Mutating a minibinder against an ABM domain-containing protein

The starting design is a 63-residue minibinder, two helices joined by a loop, set against a mostly helical patch on an ABM domain-containing protein.

Target sequence: MTDEHPQIVTIFRSRLRPDAEANGYSAMADRMEERARTMPGFREIKTYTAADGERVSIVVFDNRTDHDRWRADPEHRRAQQLGRTDFYSEYSVTVCEQVRHHGFRHVPEPVSAPAPVNDGPDTARDEA

Starting design: STRELIRQYEEHIRNLRRLLRQTPPGDGMAAFLRKLLRSAQRNLARERRRRRRSGGDDDDDDQ

Predicted structure:
Amino acid sequence: MTDEHPQIVTIFRSRLRPDAEANGYSAMADRMEERARTMPGFREIKTYTAADGERVSIVVFDNRTDHDRWRADPEHRRAQQLGRTDFYSEYSVTVCEQVRHHGFRHVPEPVSAPAPVNDGPDTARDEA
Amino acid sequence: STRELIRQYEEHIRNLRRLLRQTPPGDGMAAFLRKLLRSAQRNLARERRRRRRSGGDDDDDDQ
């Protein structure tokens, strides 16, 4: 279960206006991502674009205090103001305490190294 | 349309200027916002030239 300082996960869903790129959206988004990475307690930021054009950003901070500091960051707040007036046609923000985290990564089998020479006269075939 | 693009750039420029007025000169965002403002101004000038080249009959109805 969560400890006394659960990680904070923010889910930012959005759709861009047709003129967002012409108005500098990608440059602003890159700047904000760089800034977030420098904030205390920053863990992760990842953005996905769905086939229908909806964007989802997931941002993770180590605890509530560090999340709140990012939310109050003056550059971040100014970017959000421009987002409302110039970049987004809609968005929503959901802030969650992380209850549990588990991951999996497939590690491919390594290419077989040469087998050590065994002491037997024959190399046994595996029983495959 | 060209006319809609001009209005969009004019609004964007107004928003950038407003945000710059709220941004301390030493704030790291100020230089970045000035870059966006210059780009928006160039885009606006380009669209106004296109409007004039395409006949200019969409004149001046923002009065």
């Amino acid at each position: 279960m969560t400890d006394e300082h659960p990680q904070i996960v923010t889910i930012f869903r959005s759709r861009l206006r047709p003129d967002a790129e012409a108005n500098g959206y990608s440059a602003m988004a890159d700047r904000m991502e760089e800034r977030a990475r420098t904030m205390p307690g920053f863990r992760e930021i990842k953005t996905y674009t769905a086939a229908d054009g909806e964007r989802v950003s997931i941002v993770v901070f180590d605890n509530r205090t560090d999340h709140d500091r990012w939310r109050a960051d003056p550059e971040h707040r100014r970017a959000q103001q421009l987002g409302r007036t110039d970049f987004y046609s809609e968005y929503s923000v959901t802030v969650c305490e992380q209850v549990r985290h588990h991951g999996f990564r497939h590690v491919p089998e390594p290419v077989s190294a040469p087998a050590p020479v065994n002491d037997g006269p024959d190399t046994a075939r595996d029983e495959a | 349309s060209t006319r809609e693009l001009i209005r969009q750039y004019e609004e964007h420029i107004r928003n950038l200027r407003r945000l710059l007025r709220q941004t301390p000169p030493g704030d790291g965002m100020a230089a970045f916002l000035r870059k966006l403002l210059r780009s928006a101004q160039r885009n606006l000038a380009r669209e106004r030239r296109r409007r004039r080249r395409s006949g200019g009959d969409d004149d001046d109805d923002d009065q």

The binder's first helix runs from target D19, A22 and N23 past target D86 and L82 to target R78. Its loop lies beside target E75 and R78, and its second helix begins against target A27, M28 and R31. All structures and effects described here come from computational prediction, and none is measured. Each mutant is made from the best design so far, called the working design, and compared with it. Residues belong to the binder unless marked as the target's.

The first mutant is H12R+P24D+Q41E. H12 hydrogen-bonds to target D86 and the backbone of target N23 and lies against target L82. P24 grazes target R78, and Q41 has no lasting contact. With these mutations installed, the binder is predicted to be far inferior. It has no reliable modelled placement. Losing the histidine's bridge is a plausible cause, though the three mutations cannot be separated.

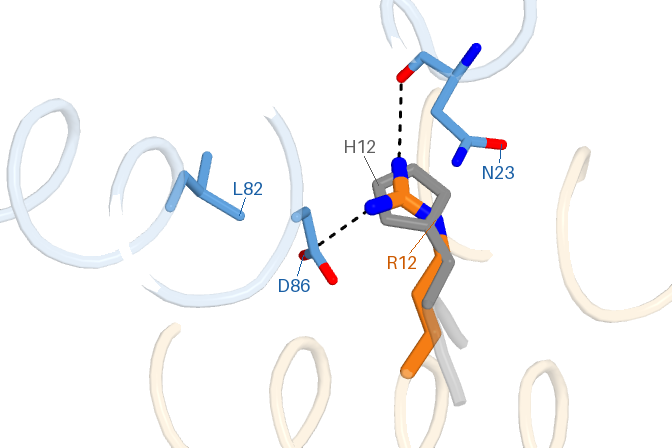
H12R beside target N23, L82 and D86, with the old side chain gray, the new one orange and the target's residues blue. The close-ups each come from a single predicted structure, whose polar contacts are dashed; the description keeps to bonds found in a majority of the models.

Q8K+H12L+G28N changes the same histidine, along with Q8, which rests on target D19, and G28, whose backbone hydrogen-bonds to target R31. Predicted binding trails that of the working design by a wide margin. Again no convincing pose emerges. Leucine cannot make histidine's side-chain hydrogen bonds, but the other mutations may share the blame.

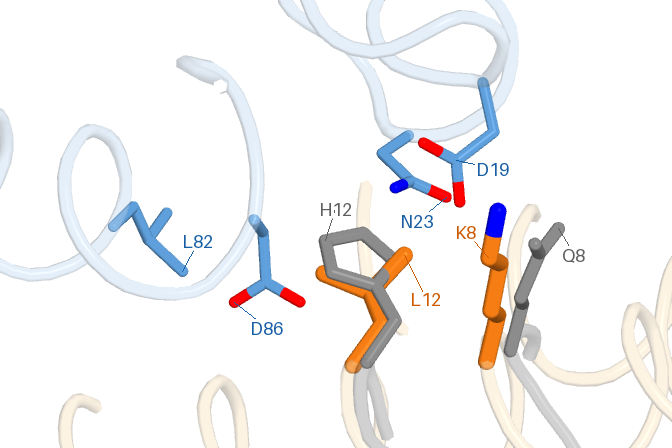
H12L and Q8K with target D19, N23, L82 and D86.

In D27E+M29N+F32L, the original D27 forms a salt bridge with target R78, M29 lies against target M28, E75 and R78, and F32 covers target A27, M28 and R31. Together the mutations give a lower predicted affinity. L32 keeps the same partners, but E27 loses the salt bridge, and N29 gives up target M28 while hydrogen-bonding to target E75 and R78. Polar contacts may be a poor substitute for nonpolar packing here.

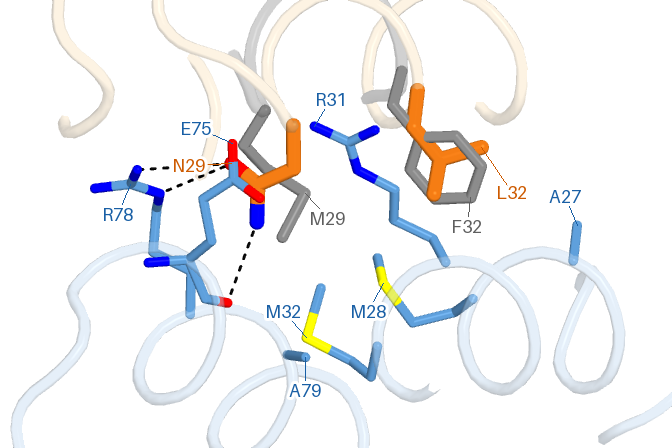
M29N and F32L near target A27, M28, R31, E75 and R78.

T2H alters a residue at the start of the first helix with no regular target contact. In the model, it seems not to matter for binding. H2 stays clear of the target too, and a hydrogen bond from T23 to target R78 disappears at no evident cost.

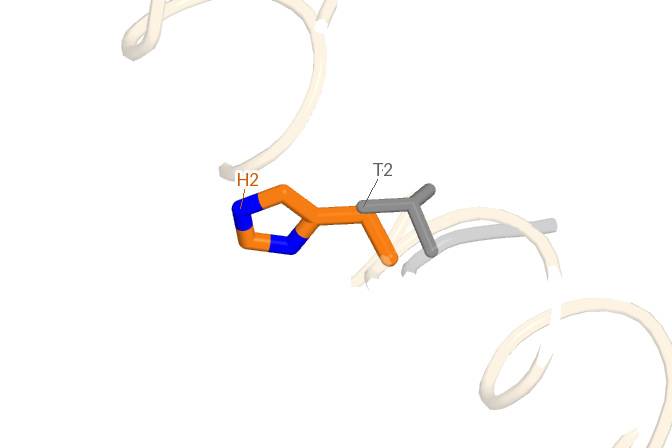
T2H, with no target residue near enough to be drawn.

F32V shrinks the side chain covering target A27, M28 and R31. With valine installed, the binder is expected to be about equivalent, so the starting design stays. V32 loses target A27 but still reaches target M28 and R31, suggesting that a small nonpolar group is enough.

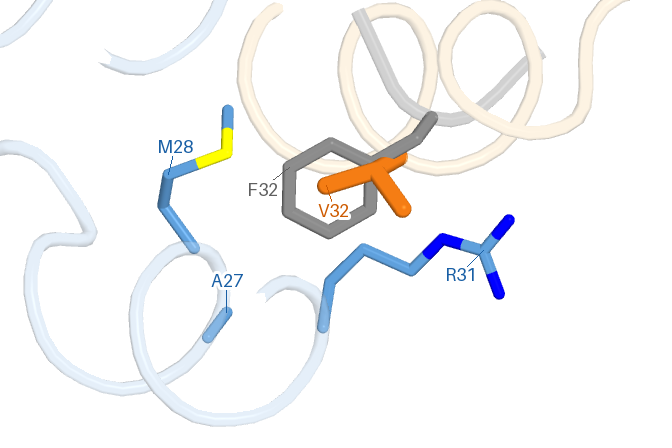
F32V with target A27, M28 and R31.

M29F puts a ring in place of the methionine that lies against target M28, E75 and R78. Predicted binding surpasses that of the working design, and M29F is carried forward. F29 keeps those neighbours and adds target R31, although the backbone hydrogen bonds from this position to target E75 and from G28 to target R31 are lost. A broad, rigid ring probably fits better between the target's methionine and the hydrocarbon stems of its charged residues.

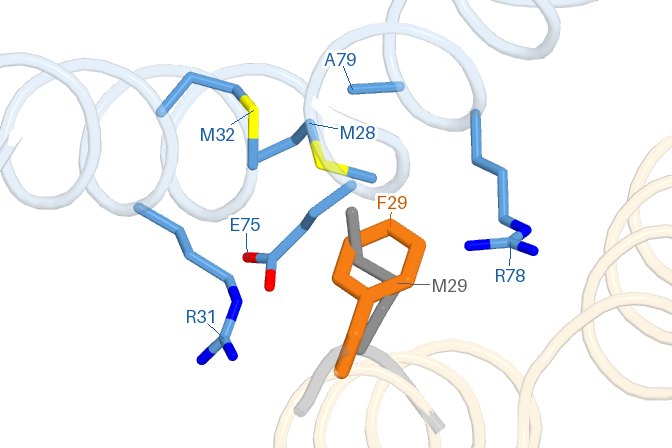
M29F among target M28, R31, E75 and R78.

Next is Q8E+L19T+G28E. In the working design, L19 leans on target R78 and L82, while Q8 and G28 only brush target D19 and R31, respectively. The computed affinity is compromised. E8 brings a negative charge close to target D19, and T19 keeps leucine's partners with less nonpolar surface. Either could contribute, as could E28, which makes little contact with target R31.

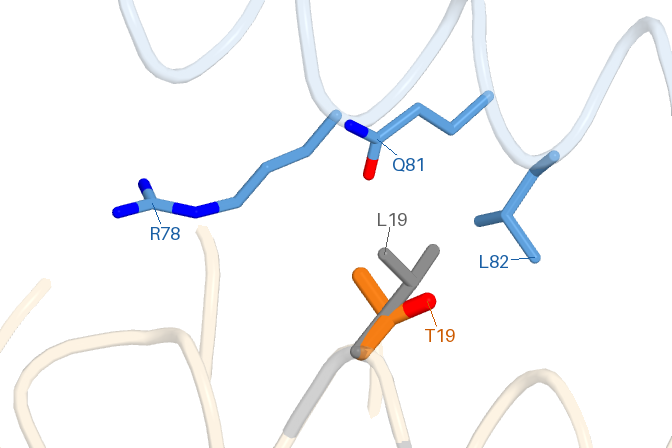
L19T beside target R78, Q81 and L82.

Q8N shortens the amide that brushes target D19. It appears to make little difference to predicted binding and is not kept. N8 touches that residue just as lightly.

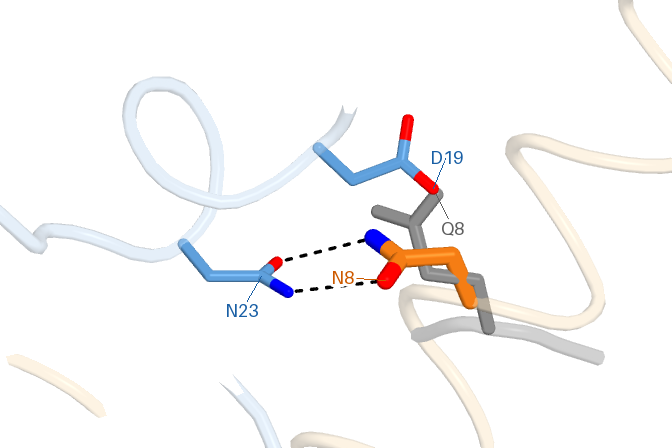
Q8N near target D19 and N23.

F32Y adds a hydroxyl to the ring lying on target A27, M28 and R31. The resulting binder is predicted to be much inferior, and it cannot be placed with confidence. Since valine is tolerated here, the site may accept a smaller side chain more readily than a longer one with a polar tip.

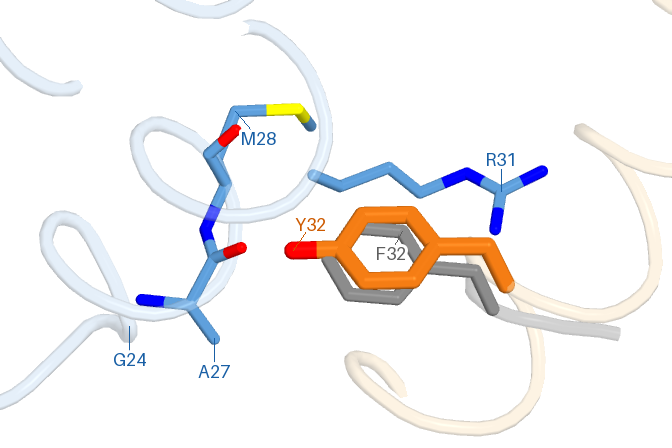
F32Y with target G24, A27, M28 and R31.

F29V cuts back the side chain nestled among target M28, R31, E75 and R78. Modelled binding falls far behind that of the working design, with no dependable pose. Valine is probably too short to span this site as methionine and phenylalanine do. The same swap is thus harmless at position 32 and costly one helical turn away.

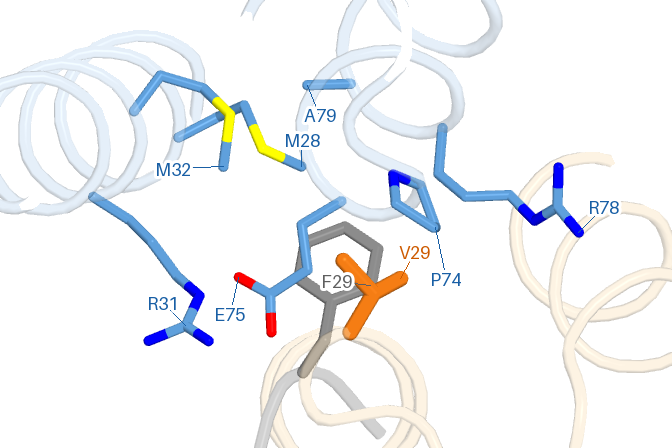
F29V among target M28, R31, E75 and R78.

R50E reverses a charge far along the second helix, where the arginine has no stable target contact. Predicted affinity is conserved, and the working design is unchanged. E50 also stays off the target, which likely explains the indifference.

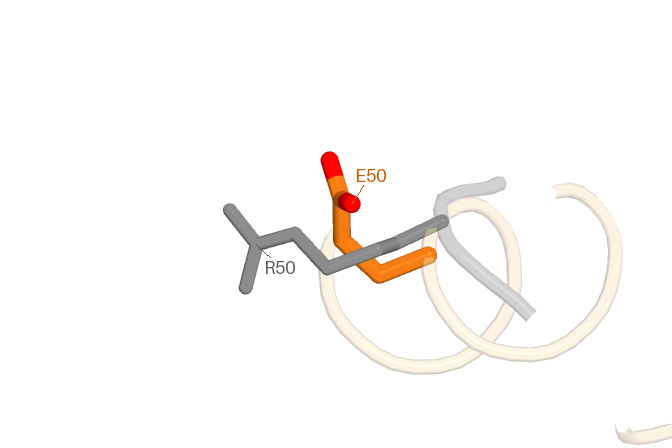
R50E, with no target residue within drawing range.

H12W enlarges the residue that hydrogen-bonds to target D86 and the backbone of target N23. This seems to hurt predicted binding severely. W12 presses against target N23, L82, D86 and F87 but makes neither hydrogen bond. L16 also loses target L82, and N43 loses a hydrogen bond to the backbone of target A22. This single mutation suggests that histidine's compact ring, with a nitrogen on each side, matters more than extra contact area.

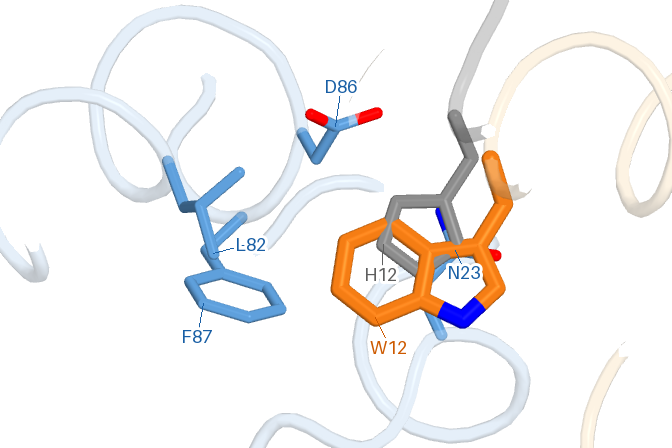
H12W with target N23, L82, D86 and F87.

E4R+P24D+F29M returns methionine to the site among target M28, R31, E75 and R78. It also changes E4, which is off the interface, and P24, which skims target R78. The mutant is predicted to be an inferior binder. Neither R4 nor D24 engages the target, and M29 reaches only target M28 and E75. That fits the earlier preference for phenylalanine, though the other mutations may add to the loss.

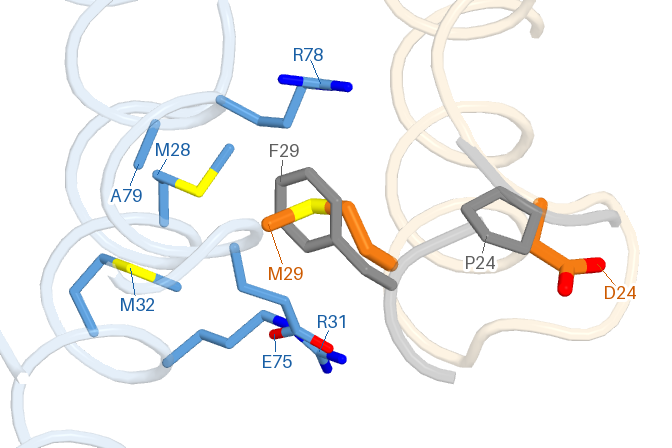
F29M and P24D near target M28, R31, E75 and R78.

Q22L+F29E+L36S changes F29 again, together with Q22, whose backbone hydrogen-bonds to target R78, and L36, which lightly touches target N23, G24, M28 and L82. Computed binding trails that of the working design badly, and no credible pose is found. Glutamate would put a charge against target M28 and beside target E75, while serine could weaken the binder's own core. Their separate effects are unknown.

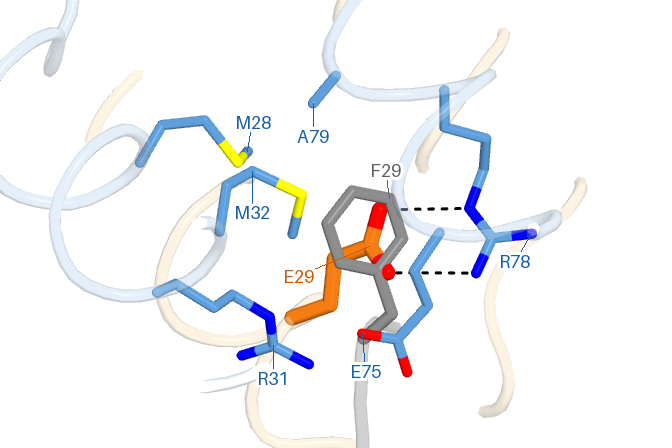
F29E among target M28, R31, E75 and R78.

F29Y adds a hydroxyl to the ring between target M28, R31, E75 and R78. It gives a sharply reduced predicted affinity. Y29 keeps all those neighbours, so the contacts do not explain the drop. One possibility is that the hydroxyl is crowded or poorly solvated at the back of the site.

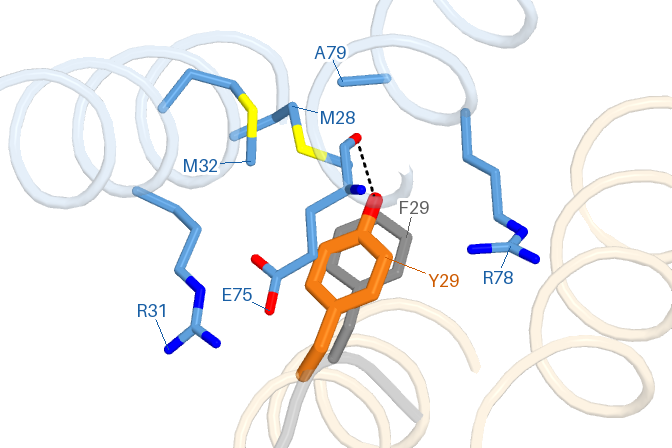
F29Y with target M28, R31, M32, E75, R78 and A79.

L36Y enlarges a side chain in glancing contact with target N23, G24, M28 and L82. In the prediction, it seems to hurt binding greatly, leaving no trustworthy pose. Light contact need not mean spare room, and tyrosine may be too bulky to fit between binder and target.

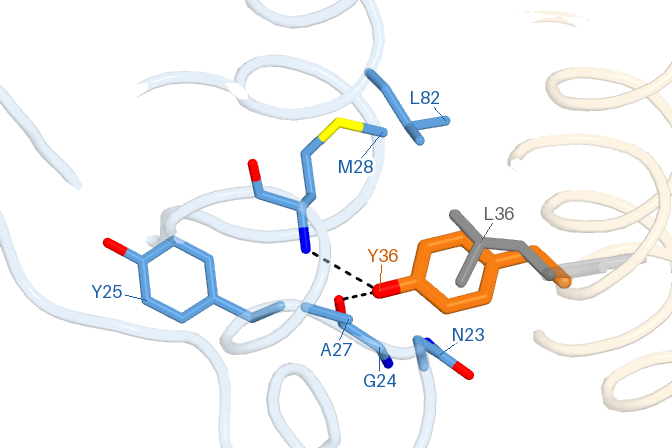
L36Y near target N23, G24, M28 and L82.

L5A+Q8N+D59E changes Q8, at the fringe of target D19, and two residues without steady contacts, L5 in the first helix and D59 in the tail. With these installed, the binder is predicted to be superior, and it becomes the working design. N8 now rests on target D19 and hydrogen-bonds to target N23, while A5 and E59 stay off the target. Q8N alone was neutral, so it cannot take sole credit. The smaller residue at position 5 may let the neighbouring asparagine settle closer, but no mutant tests this.

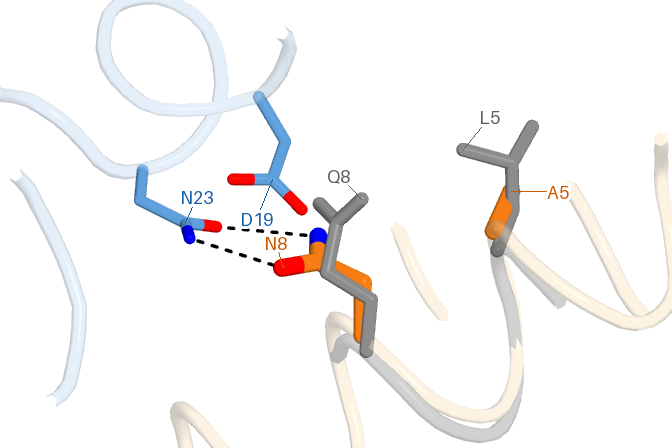
Q8N and L5A near target D19 and N23.

F29Y is now made in this background, where the ring still sits among target M28, R31, E75 and R78. Predicted binding lags far behind that of the working design. The partners are again unchanged and offer no explanation, but the repeat strengthens the case against a hydroxyl here.

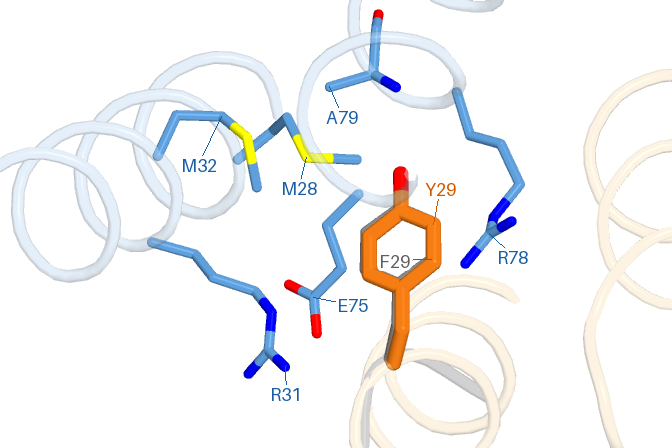
F29Y in the L5A+Q8N+D59E background, with target M28, R31, E75 and R78.

L16V+D27E+F29Y combines that substitution with changes to L16, which touches target L82, and D27, which lies near the like charge of target E75. The predicted affinity is heavily compromised. V16 still touches target L82, E27 forms a salt bridge with target R78, and Y29 hydrogen-bonds to the backbone of target A79, while N8 switches its hydrogen bond from target N23 to target D19. The new bonds bring no rescue, and tyrosine is the likeliest cause given its effect alone.

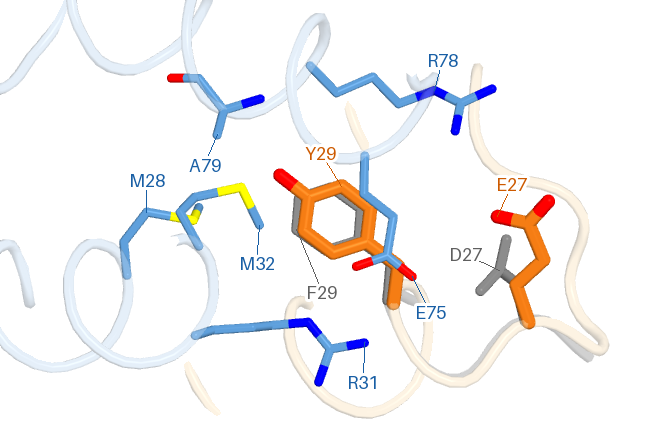
F29Y and D27E near target M28, R31, E75, R78 and A79.

The best design overall is L5A+Q8N+M29F+D59E. It has a confidently modelled interface and is predicted to bind far better than the starting design.

Final design: STREAIRNYEEHIRNLRRLLRQTPPGDGFAAFLRKLLRSAQRNLARERRRRRRSGGDDEDDDQ

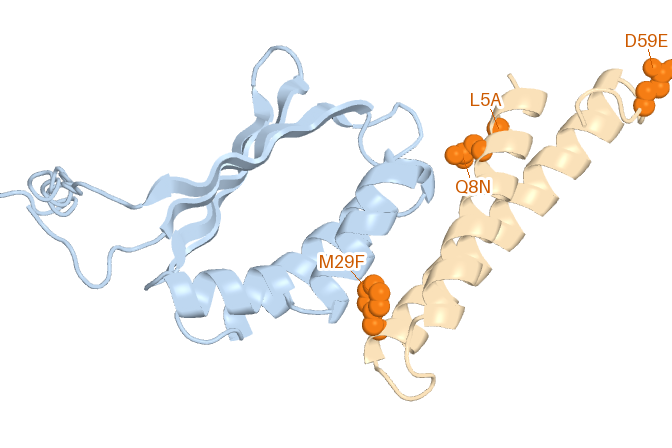
The whole final complex, with the target pale blue, the binder pale orange and the side chains that differ from the start as orange spheres.

The predictions favor a binder anchored at positions 12 and 29. Position 12 suits histidine, bridging target D86 and the backbone of target N23. Position 29 suits a large nonpolar side chain among target M28, R31, E75 and R78, with phenylalanine ahead of methionine. Between these anchors, L16 and L19 cover target L82, and N15, never mutated, hydrogen-bonds to target T85 and D86. Position 32 accepts phenylalanine or valine against target M28 and R31. Asparagine at position 8 is favored in the company of A5 and E59, while positions 2 and 50 tolerate the changes tried.

The predictions argue against tyrosine at positions 29, 32 and 36, valine at 29 and tryptophan at 12. Less certainly, because the evidence comes from combined mutations, they also disfavor arginine or leucine at 12, polar residues at 29 and acidic side chains beside target D19.